# Antibody Fv designs against a Xenorhabdus DUF2622 protein

The target is a DUF2622 domain-containing protein from Xenorhabdus.

Target sequence: MASYLIRVELYGTGSDGYEKLHKRMTANQFSQSIRFPNGKWHRLPSGTYIGSSSMESIELAEKIRSMATPFSNKDPSIFVCTYSNWSASLYPEKQHTESGSGE

Starting Fv, with heavy (HC) and light (LC) chains each numbered sequentially: VH: QVQLVQSGAEVKKPGASVKVSCKASGYISANSFIVWVRQAPGQGLEWMGDLHVEYGAAFYSENFKGRVTMTRDTSTSTVYMELSSLRSEDTAVYYCARLHVSMRALDHWGQGTLVTVSS VL: DIQMTQSPSSLSASVGDRVTITCQASQDIRNYLSWYQQKPGKAPKLLIYYADLLHDGVPSRFSGSGSGQDYTLTISSLQPEDFATYYCLQGAGEELTFGQGTKLEIK

The predicted pose of the binder on its target:
Amino acid sequence: MASYLIRVELYGTGSDGYEKLHKRMTANQFSQSIRFPNGKWHRLPSGTYIGSSSMESIELAEKIRSMATPFSNKDPSIFVCTYSNWSASLYPEKQHTESGSGE
Amino acid sequence: QVQLVQSGAEVKKPGASVKVSCKASGYISANSFIVWVRQAPGQGLEWMGDLHVEYGAAFYSENFKGRVTMTRDTSTSTVYMELSSLRSEDTAVYYCARLHVSMRALDHWGQGTLVTVSS
Amino acid sequence: DIQMTQSPSSLSASVGDRVTITCQASQDIRNYLSWYQQKPGKAPKLLIYYADLLHDGVPSRFSGSGSGQDYTLTISSLQPEDFATYYCLQGAGEELTFGQGTKLEIK
């Protein structure tokens, strides 16, 4: 069991492709958000996920590639690495019903 | 497999403090949180706050801010919740649980610690 | 901050019944809702996370649905071991908020 950072780049897709990827990643217990030590949720960069797995990195990368392929016009780019320490400068996750209401 | 084992039941007088321990075994990731939840007799579940295990930083519910302290001892894989200035309404079962940040859910729970506050 | 209103507060049902329990959030929680089962004297047990994802080892008769502010737990064919108290939890906010619970009793 190790902590993984996963970066996925999809090609030729809009926000819809990344939203579908997010659902698949959530179902496999990977998150697009990270909770800072102060309790606040922040959004990782697009296509970036964290989570835990007992799979080796090569197996996990293949699983992620399989999941992401239907959402990308050409082979998606997949990067998987373990992490033990992290630092970040990220935007807070939005808490309200709509983010696009002209704010 | 993650397991959370809590310290035993406590009986306290009003105005005292109680410190409940929660020993974690199994995998704990670099960004894991232990959450404290209490349940008064016949009542629902109430979030008290949580602790980032690796960093040791706590975030408290406004309802308990000023009376609760959460700490950890990395050498024993144990987290602690201390509640001060106890009142009779603090009589409850106190749970520790792991917040799985990807699920945003409490996927592993300690067995609970009954704290009774009576004169 | 985010308030959760769970209903009903209690419910009587027979083995084999279909049961639904609802939670309403005071604002959009973007599917960060989980469901728990608690039996007397025991810690709660996670059933459903992210509104509709079944936790490992939970029987398929349990299902979740909903989005935005409105979420539902369904038990499709009630079994004797399902008589318990059920709670929802929102994980969208900084603070975690439980619903007040639904006691499911045998009829």
């Amino acid at each position: 069991m190790a902590s993984y950072l996963i970066r996925v780049e999809l090609y030729g897709t809009g926000s819809d492709g990344y939203e579908k990827l997010h659902k698949r990643m959530t179902a496999n217990q990977f998150s697009q958000s990270i909770r800072f030590p102060n309790g606040k949720w922040h959004r990782l960069p697009s296509g970036t996920y964290i989570g835990s797995s007992s799979m080796e990195s090569i197996e996990l990368a293949e699983k992620i590639r399989s999941m992401a392929t239907p959402f990308s016009n050409k082979d998606p780019s997949i990067f998987v690495c373990t992490y033990s320490n992290w630092s970040a400068s990220l935007y807070p996750e939005k808490q309200h019903t709509e983010s696009g209401s002209g704010e | 497999q993650v397991q959370l084992v809590q310290s035993g039941a406590e009986v306290k007088k009003p105005g005292a403090s109680v410190k409940v321990s929660c020993k974690a075994s199994g995998y704990i990731s670099a960004n894991s949180f232990i959450v404290w939840v209490r349940q008064a007799p016949g009542q629902g579940l109430e979030w008290m706050g949580d602790l980032h295990v690796e960093y040791g930083a706590a975030f408290y519910s406004e309802n308990f801010k000023g009376r609760v302290t959460m700490t950890r001892d990395t050498s024993t894989s144990t987290v602690y919740m201390e509640l001060s200035s106890l009142r009779s309404e603090d009589t409850a079962v106190y749970y520790c649980a792991r917040l799985h940040v990807s699920m945003r859910a409490l996927d592993h729970w300690g067995q609970g610690t009954l704290v009774t506050v009576s004169s | 901050d985010i308030q959760m209103t769970q209903s009903p507060s209690s419910l009587s049902a027979s083995v084999g019944d279909r049961v639904t329990i609802t939670c309403q959030a005071s604002q959009d929680i973007r599917n960060y809702l989980s469901w728990y089962q608690q039996k007397p004297g025991k810690a709660p047990k996670l059933l459903i996370y992210y509104a509709d994802l079944l936790h490992d080892g939970v029987p398929s008769r349990f299902s979740g649905s909903g989005s935005g502010q409105d979420y539902t737990l369904t038990i499709s064919s009630l079994q004797p071991e399902d008589f318990a108290t059920y709670y929802c939890l929102q994980g969208a906010g900084e603070e975690l908020t439980f619903g007040q619970g639904t006691k499911l009793e045998i009829k």

All structures and binding effects here are computed predictions, not measurements.

## 1. HC His100→Ala / LC Asp56→Ser

The predicted effect of HC His100→Ala / LC Asp56→Ser on binding is negligible. His100, in CDR-H3, rests against target Gln29, and alanine gives up that contact. LC position 56 makes no lasting contact with either side chain. Neither original residue seems essential, and the starting design remains the parent.

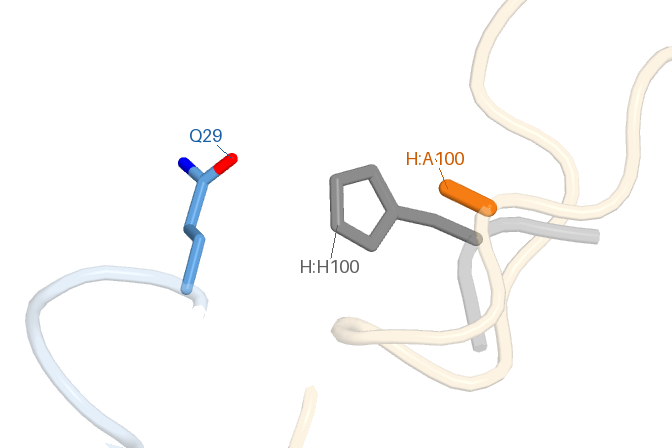
HC His100→Ala beside target Gln29, with the old side chain in gray, the new one in orange and the target in blue. Each close-up shows one of several predicted models, with close polar atoms joined by dashes; the description keeps to bonds found in a majority of the models.

## 2. HC His100→Phe / HC Arg104→Ile

Against the parent, HC His100→Phe / HC Arg104→Ile is predicted to give a far poorer binder. In the parent, His100 meets target Gln29, while Arg104 lies against target Trp41 and forms a salt bridge with target Glu93. The variant cannot be placed reliably on the target, so its contacts are unknown. Isoleucine lacks arginine's charge and reach, a plausible cause, but the phenylalanine may also contribute.

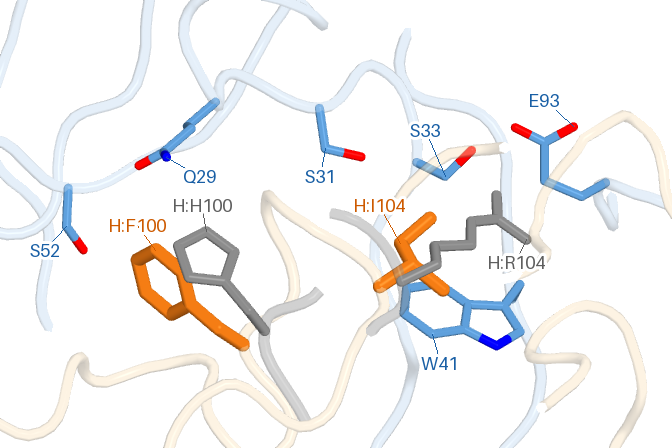
HC Arg104→Ile and HC His100→Phe, with target Gln29, Trp41 and Glu93 among the residues drawn.

## 3. HC Ala57→Ser

In the HC Ala57→Ser variant, modelled recognition of the target is about equal to the parent's. Ala57, in CDR-H2, only grazes target Pro37, whereas the serine hydroxyl hydrogen-bonds to its backbone. The bond may do little more than replace one to water, and the mutation is not kept.

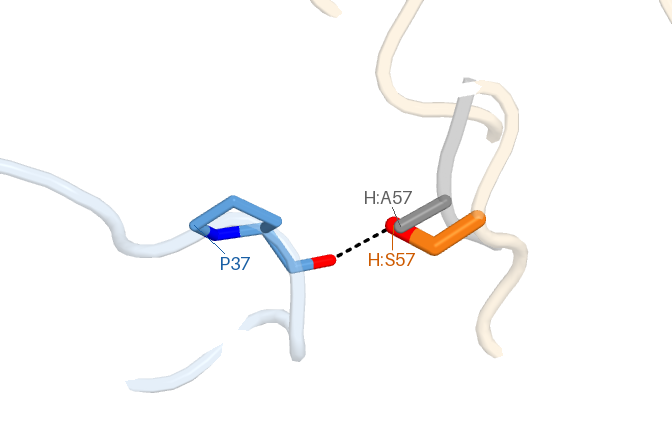
HC Ala57→Ser next to target Pro37.

## 4. LC Tyr49→Phe

LC Tyr49→Phe makes predicted binding no different. This framework tyrosine brushes target Thr26, Ala27 and Gln29, and phenylalanine still brushes Thr26 and Ala27. The hydroxyl appears dispensable in this parent, which stays in place.

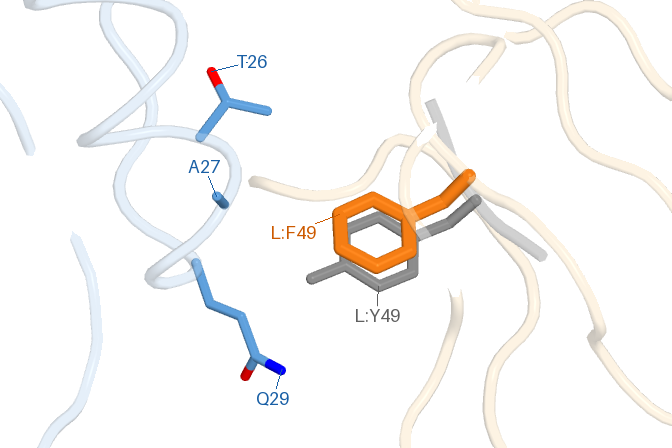
LC Tyr49→Phe near target Thr26, Ala27 and Gln29.

## 5. HC Ser102→Ala

Modelling HC Ser102→Ala suggests better binding to the target. Ser102, in CDR-H3, sits against target Gln29, Phe30 and Ser31 and hydrogen-bonds to the backbone of Gln29 and Ser31. Alanine keeps the packing without those bonds. One inference is that a methyl group suits this spot better than a hydroxyl, which must shed water to fit there. This design becomes the parent.

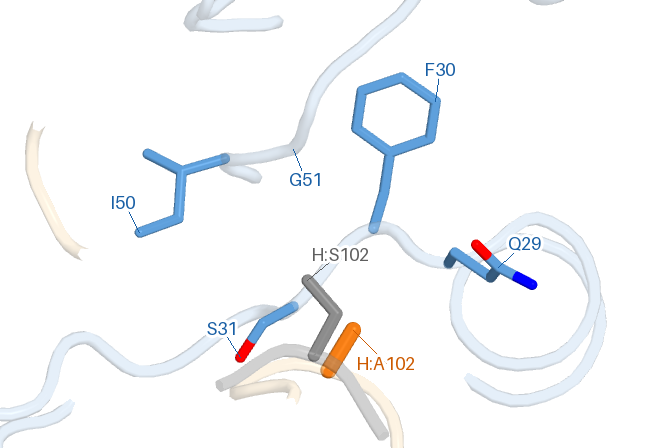
HC Ser102→Ala with target Gln29, Phe30, Ser31, Ile50 and Gly51.

## 6. LC Arg30→Ser / LC Tyr50→Glu

The likely effect of LC Arg30→Ser / LC Tyr50→Glu is that binding gets weaker. Arg30, in CDR-L1, pairs with target Glu93, although it also lies near the like charge of target Arg43. Serine makes no stable contact. In CDR-L2, Tyr50 hydrogen-bonds to target His22 and leans on Thr26 of the same helix. Glutamate instead bonds to target Thr26 and, through its backbone, Lys23. These bonds apparently do not repay the losses, and the parent is retained.

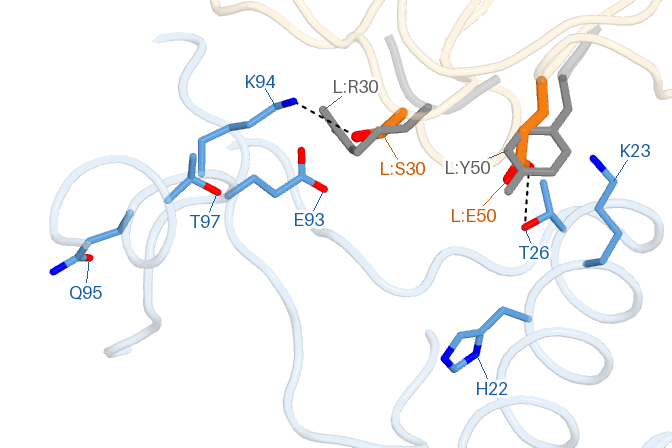
LC Arg30→Ser and LC Tyr50→Glu, with target residues including His22, Lys23, Thr26 and Glu93.

## 7. HC Ala57→Glu

HC Ala57→Glu has no appreciable predicted effect on binding. Both side chains lie against target Pro37, and the carboxylate finds no charged partner. Together with design 3, this suggests a position that tolerates polar side chains of different lengths. The parent is unchanged.

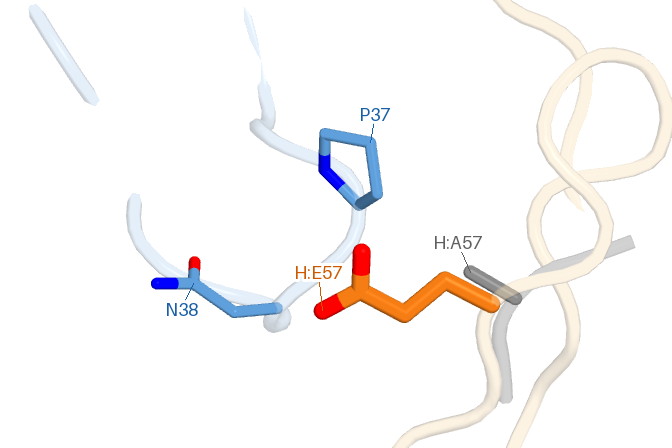
HC Ala57→Glu beside target Pro37 and Asn38.

## 8. HC Phe33→Ala / LC Leu53→Lys

Relative to the parent, HC Phe33→Ala / LC Leu53→Lys is predicted to leave a much poorer binder. The Phe33 ring, in CDR-H1, covers target Arg35 and Pro37, and alanine holds neither. Leu53, in CDR-L2, touches target Thr26 and Ala27, while lysine retains only Ala27. The contacts of HC His100 with target Gln29 and LC Tyr50 with target His22 also disappear. Removing the ring probably leaves a gap, and a positive charge near target Lys23 could add to the cost, but the two effects cannot be separated.

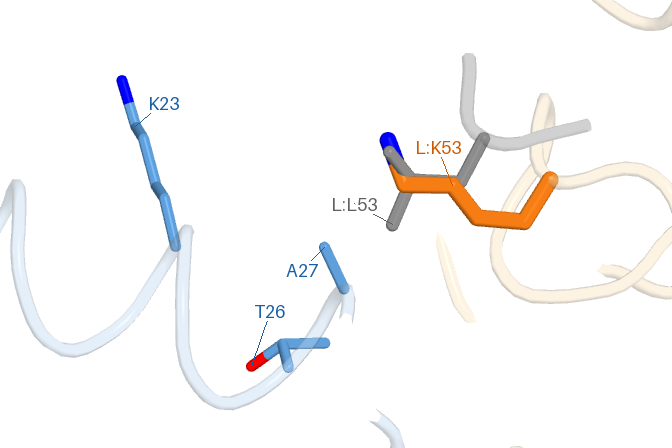
LC Leu53→Lys with target Lys23, Thr26 and Ala27.

## 9. HC Tyr27→Trp

With HC Tyr27→Trp, predicted recognition of the target matches that of the parent. Tyr27, in CDR-H1, lies on target Met1 and Ser52 and hydrogen-bonds to target Ser3. Tryptophan loses the bond but spreads over target Met1, Ala2, Ser3 and Ser52. Broader packing may offset the missing hydroxyl. Tyrosine is kept.

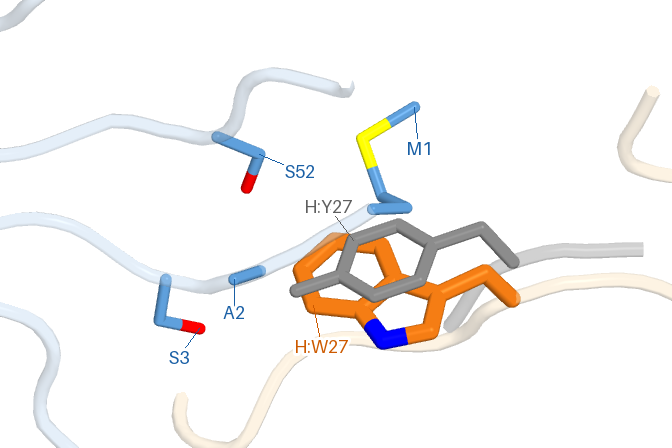
HC Tyr27→Trp against target Met1, Ala2, Ser3 and Ser52.

## 10. LC Asp28→Ser / LC Tyr49→Arg

LC Asp28→Ser / LC Tyr49→Arg makes computed binding weaker. Position 28 has no persistent contact before or after. Tyr49 skims target Thr26 and Ala27, whereas arginine only skims Gln29. The clearer losses are nearby in CDR-L2, where Tyr50, Asp52 and Leu53 lose contacts with target His22, Lys23 and Thr26, respectively. Since phenylalanine is tolerated at 49, a ring there may support this loop, although the arginine is not tested alone. The parent stands.

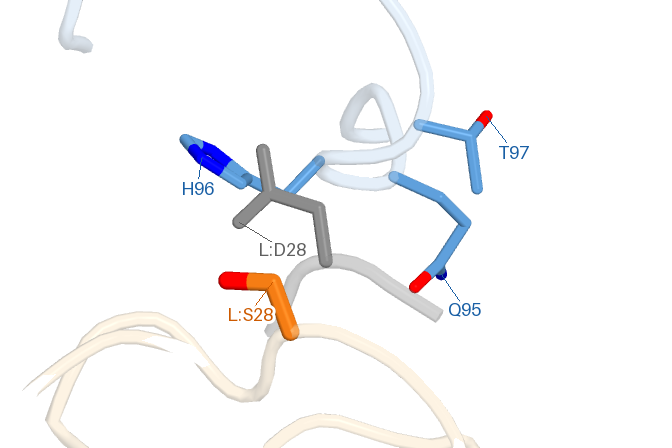
LC Asp28→Ser near target Gln95, His96 and Thr97.

## 11. HC Phe33→Tyr / HC Leu99→Thr

Evaluating HC Phe33→Tyr / HC Leu99→Thr suggests essentially unchanged binding. Tyrosine keeps phenylalanine's contact with target Arg35 but not with Pro37, from which HC His52 and Tyr55 also withdraw. Threonine loses the contact that Leu99, in CDR-H3, makes with target Arg35. Set beside design 8, this hints that a ring against that arginine matters more than the surrounding packing. Neither mutation is carried forward.

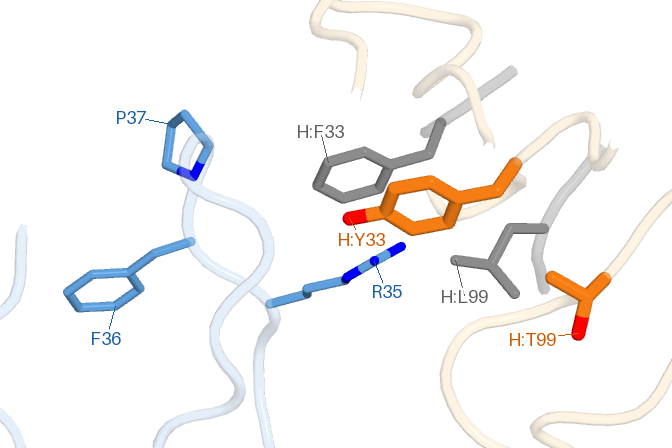
HC Phe33→Tyr and HC Leu99→Thr with target Arg35, Phe36 and Pro37.

## 12. HC Tyr27→Leu / LC Tyr50→Leu

The expected effect of HC Tyr27→Leu / LC Tyr50→Leu is weaker binding. Leucine at HC 27 gives up the tyrosine's contacts with target Met1, Ser3 and Ser52, though neighboring HC Ile28 picks up target Met1 and Ala2. Leucine at LC 50 cannot hydrogen-bond to target His22 and hardly reaches Thr26. The salt bridge from LC Asp52 to target Lys23 is lost too. Either site may need the reach of an aromatic ring, and the parent keeps both tyrosines.

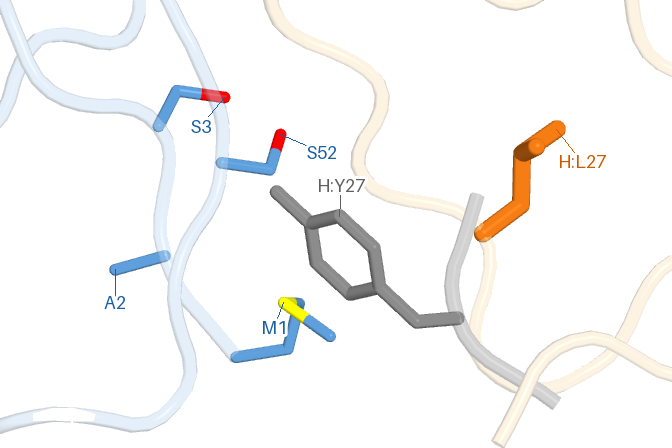
HC Tyr27→Leu with target Met1, Ala2, Ser3 and Ser52.

## 13. HC Ala30→Gln / LC Arg30→Trp / LC Leu53→Tyr

For HC Ala30→Gln / LC Arg30→Trp / LC Leu53→Tyr, the predicted effect on binding is unfavorable. Glutamine settles against target Ser84, which alanine only grazes. Tyrosine at LC 53 keeps target Ala27 and exchanges packing on Thr26 for a hydrogen bond to the Lys23 backbone. Tryptophan lies against target Lys94 but forfeits the arginine's salt bridge to Glu93. Design 6 shares that loss, making it a reasonable suspect, though neither design isolates it. The parent is retained.

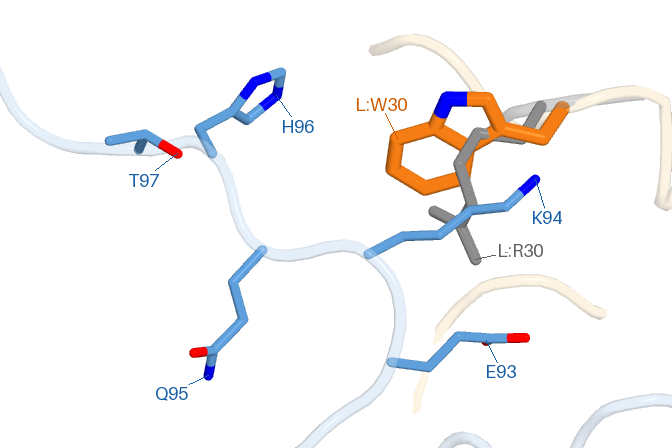
LC Arg30→Trp beside the target stretch from Glu93 to Thr97.

## 14. HC Asn31→Thr / LC Leu53→Ser

HC Asn31→Thr / LC Leu53→Ser is predicted to leave binding about level with the parent's. Asn31, in CDR-H1, touches target Trp86, and threonine extends this to target Ile34 and Ile50, a hydrophobic patch that should suit its methyl group. Serine gives up leucine's packing on target Thr26 and Ala27, while LC Tyr49 gains contact with Ala27 and Gln29. The bond from LC Tyr50 to target His22 also goes, so losing it need not be costly. Gains and losses may cancel, and neither mutation is kept.

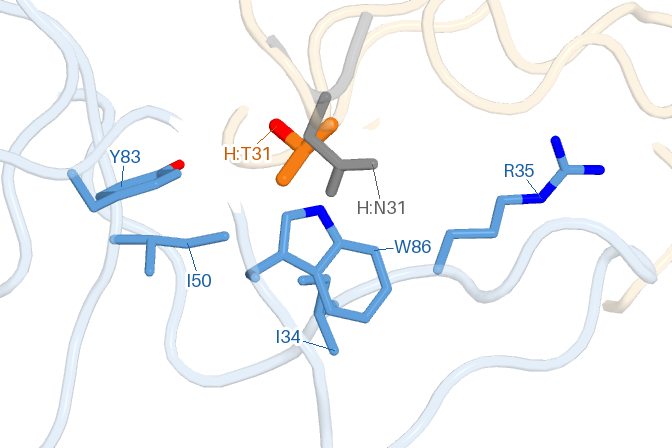
HC Asn31→Thr among target Ile34, Arg35, Ile50, Tyr83 and Trp86.

## 15. HC Asp50→Ser / HC Phe59→Trp

In the HC Asp50→Ser / HC Phe59→Trp variant, computed recognition of the target is on a par with the parent's. Serine removes the salt bridge from Asp50, in CDR-H2, to target Arg35. Tryptophan keeps phenylalanine's contacts with target Asn38 and Gly39 and also reaches Arg35. An indole against the arginine could compensate for the lost charge pair, or that pair may contribute little. The parent stays.

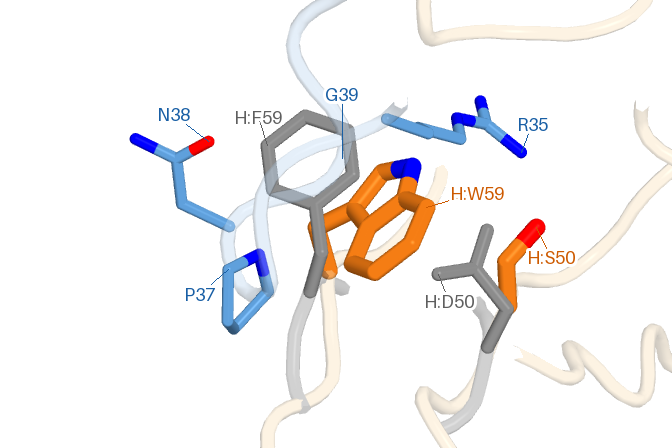
HC Phe59→Trp and HC Asp50→Ser with target Arg35, Pro37, Asn38 and Gly39.

## 16. HC Asn31→Asp / LC Tyr50→Trp

HC Asn31→Asp / LC Tyr50→Trp weakens modelled binding. Where asparagine simply touches target Trp86, aspartate hydrogen-bonds to Tyr83 and Trp86 and lies against Ile34 and Ile50. That puts a charge in largely hydrophobic surroundings, which may cost more than the bonds return. Tryptophan preserves tyrosine's packing on target Thr26 but not its bond to His22. Either mutation could be responsible, and both are dropped.

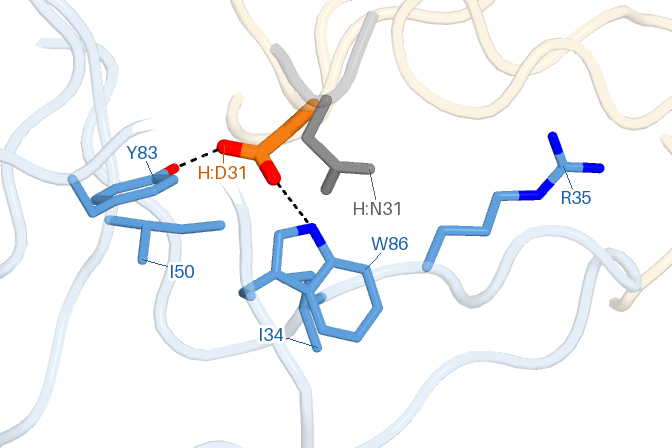
HC Asn31→Asp among target Ile34, Arg35, Ile50, Tyr83 and Trp86.

## 17. LC Gly93→Ser / LC Glu94→Ser

Modelling LC Gly93→Ser / LC Glu94→Ser points to better binding. In CDR-L3, the Gly93 backbone hydrogen-bonds to target Trp41, which serine only brushes. Ser94 keeps the backbone bond to target Arg35 and trades glutamate's packing and salt bridge with Lys40 for a hydrogen bond to the Gly39 backbone. The contacts do not clearly explain the gain. A short polar side chain may fit this target turn better, or replacing glycine may steady the binder's loop. Both mutations join HC Ala102 in the new parent.

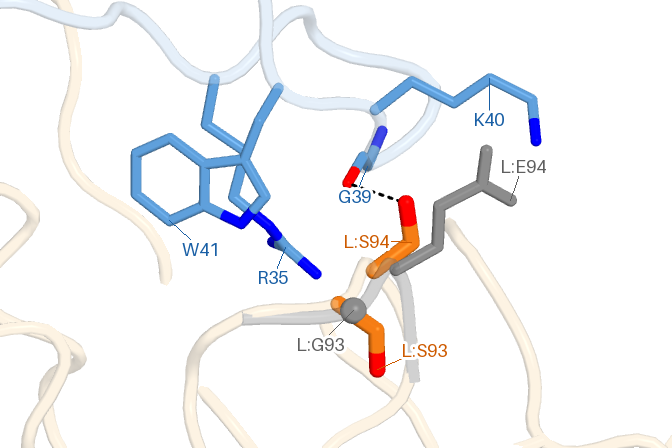
LC Glu94→Ser and LC Gly93→Ser with target Arg35, Gly39, Lys40 and Trp41.

## 18. HC Ala30→Pro / HC Ala57→Glu / HC Val101→Thr

The likely effect of HC Ala30→Pro / HC Ala57→Glu / HC Val101→Thr is that binding gets stronger. Proline sits against target Ser3, Tyr83 and Ser84, which alanine scarcely reaches, and may also stiffen CDR-H1. Glutamate adds target Asn38 to the existing Pro37 contact. Threonine, shaped much like valine, stays on target Trp41, and HC Phe33 gains contact with target Phe36. Glu57 alone is neutral on the earlier parent in design 7, so the other mutations or the combination probably account for the gain. All three are kept.

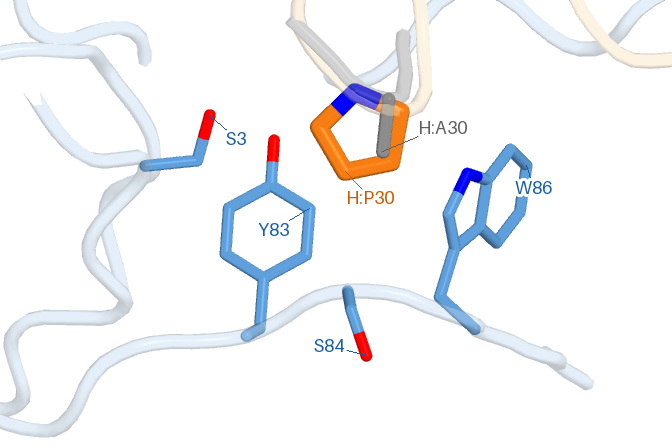
HC Ala30→Pro with target Ser3, Tyr83, Ser84 and Trp86.

## The resulting design

Design 18 is the best overall, with a confidently modelled interface and much stronger predicted binding than the starting Fv. It carries HC Ala30→Pro / Ala57→Glu / Val101→Thr / Ser102→Ala and LC Gly93→Ser / Glu94→Ser.

Final sequence: VH: QVQLVQSGAEVKKPGASVKVSCKASGYISPNSFIVWVRQAPGQGLEWMGDLHVEYGEAFYSENFKGRVTMTRDTSTSTVYMELSSLRSEDTAVYYCARLHTAMRALDHWGQGTLVTVSS VL: DIQMTQSPSSLSASVGDRVTITCQASQDIRNYLSWYQQKPGKAPKLLIYYADLLHDGVPSRFSGSGSGQDYTLTISSLQPEDFATYYCLQGASSELTFGQGTKLEIK

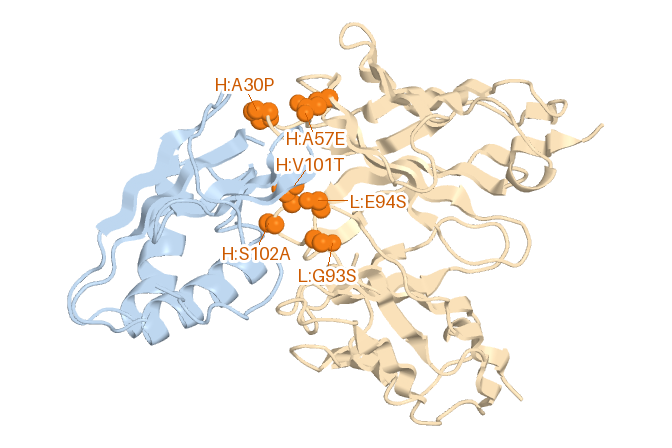
The whole final complex, with the target in pale blue, the binder in pale orange and the side chains that differ from the start as orange spheres.

## What this target wants from a binder

Along target Arg35 to Trp41, the predictions favor an aromatic ring at HC 33, with HC His52, Tyr55 and Phe59 covering the turn from Pro37 to Gly39. HC Asp50 pairs with target Arg35, though it can be given up alongside tryptophan at HC 59. Serines at LC 93 and 94 are favored as a pair, and HC 57 is permissive.

Against target Gln29 to Ser31, the predictions prefer alanine to serine at HC 102, the only gain traced to a single mutation. At the target's N-terminus they support tyrosine or tryptophan at HC 27. Nearby, they favor proline at HC 30, introduced together with Glu57 and Thr101, and a neutral residue at HC 31.

They also favor keeping HC Arg104 and LC Arg30 opposite target Glu93. On the target helix from His22 to Ala27, they support tyrosine at LC 50, a ring at LC 49 and aspartate at LC 52 facing Lys23.

The changes to avoid are inferred from combined mutations: removing either arginine, stripping the ring from HC 27 or 33, replacing LC Tyr50, putting a negative charge at HC 31, and putting a positive one at LC 49 or 53. An added hydrogen bond or salt bridge is not in itself a sign of better predicted binding to this target.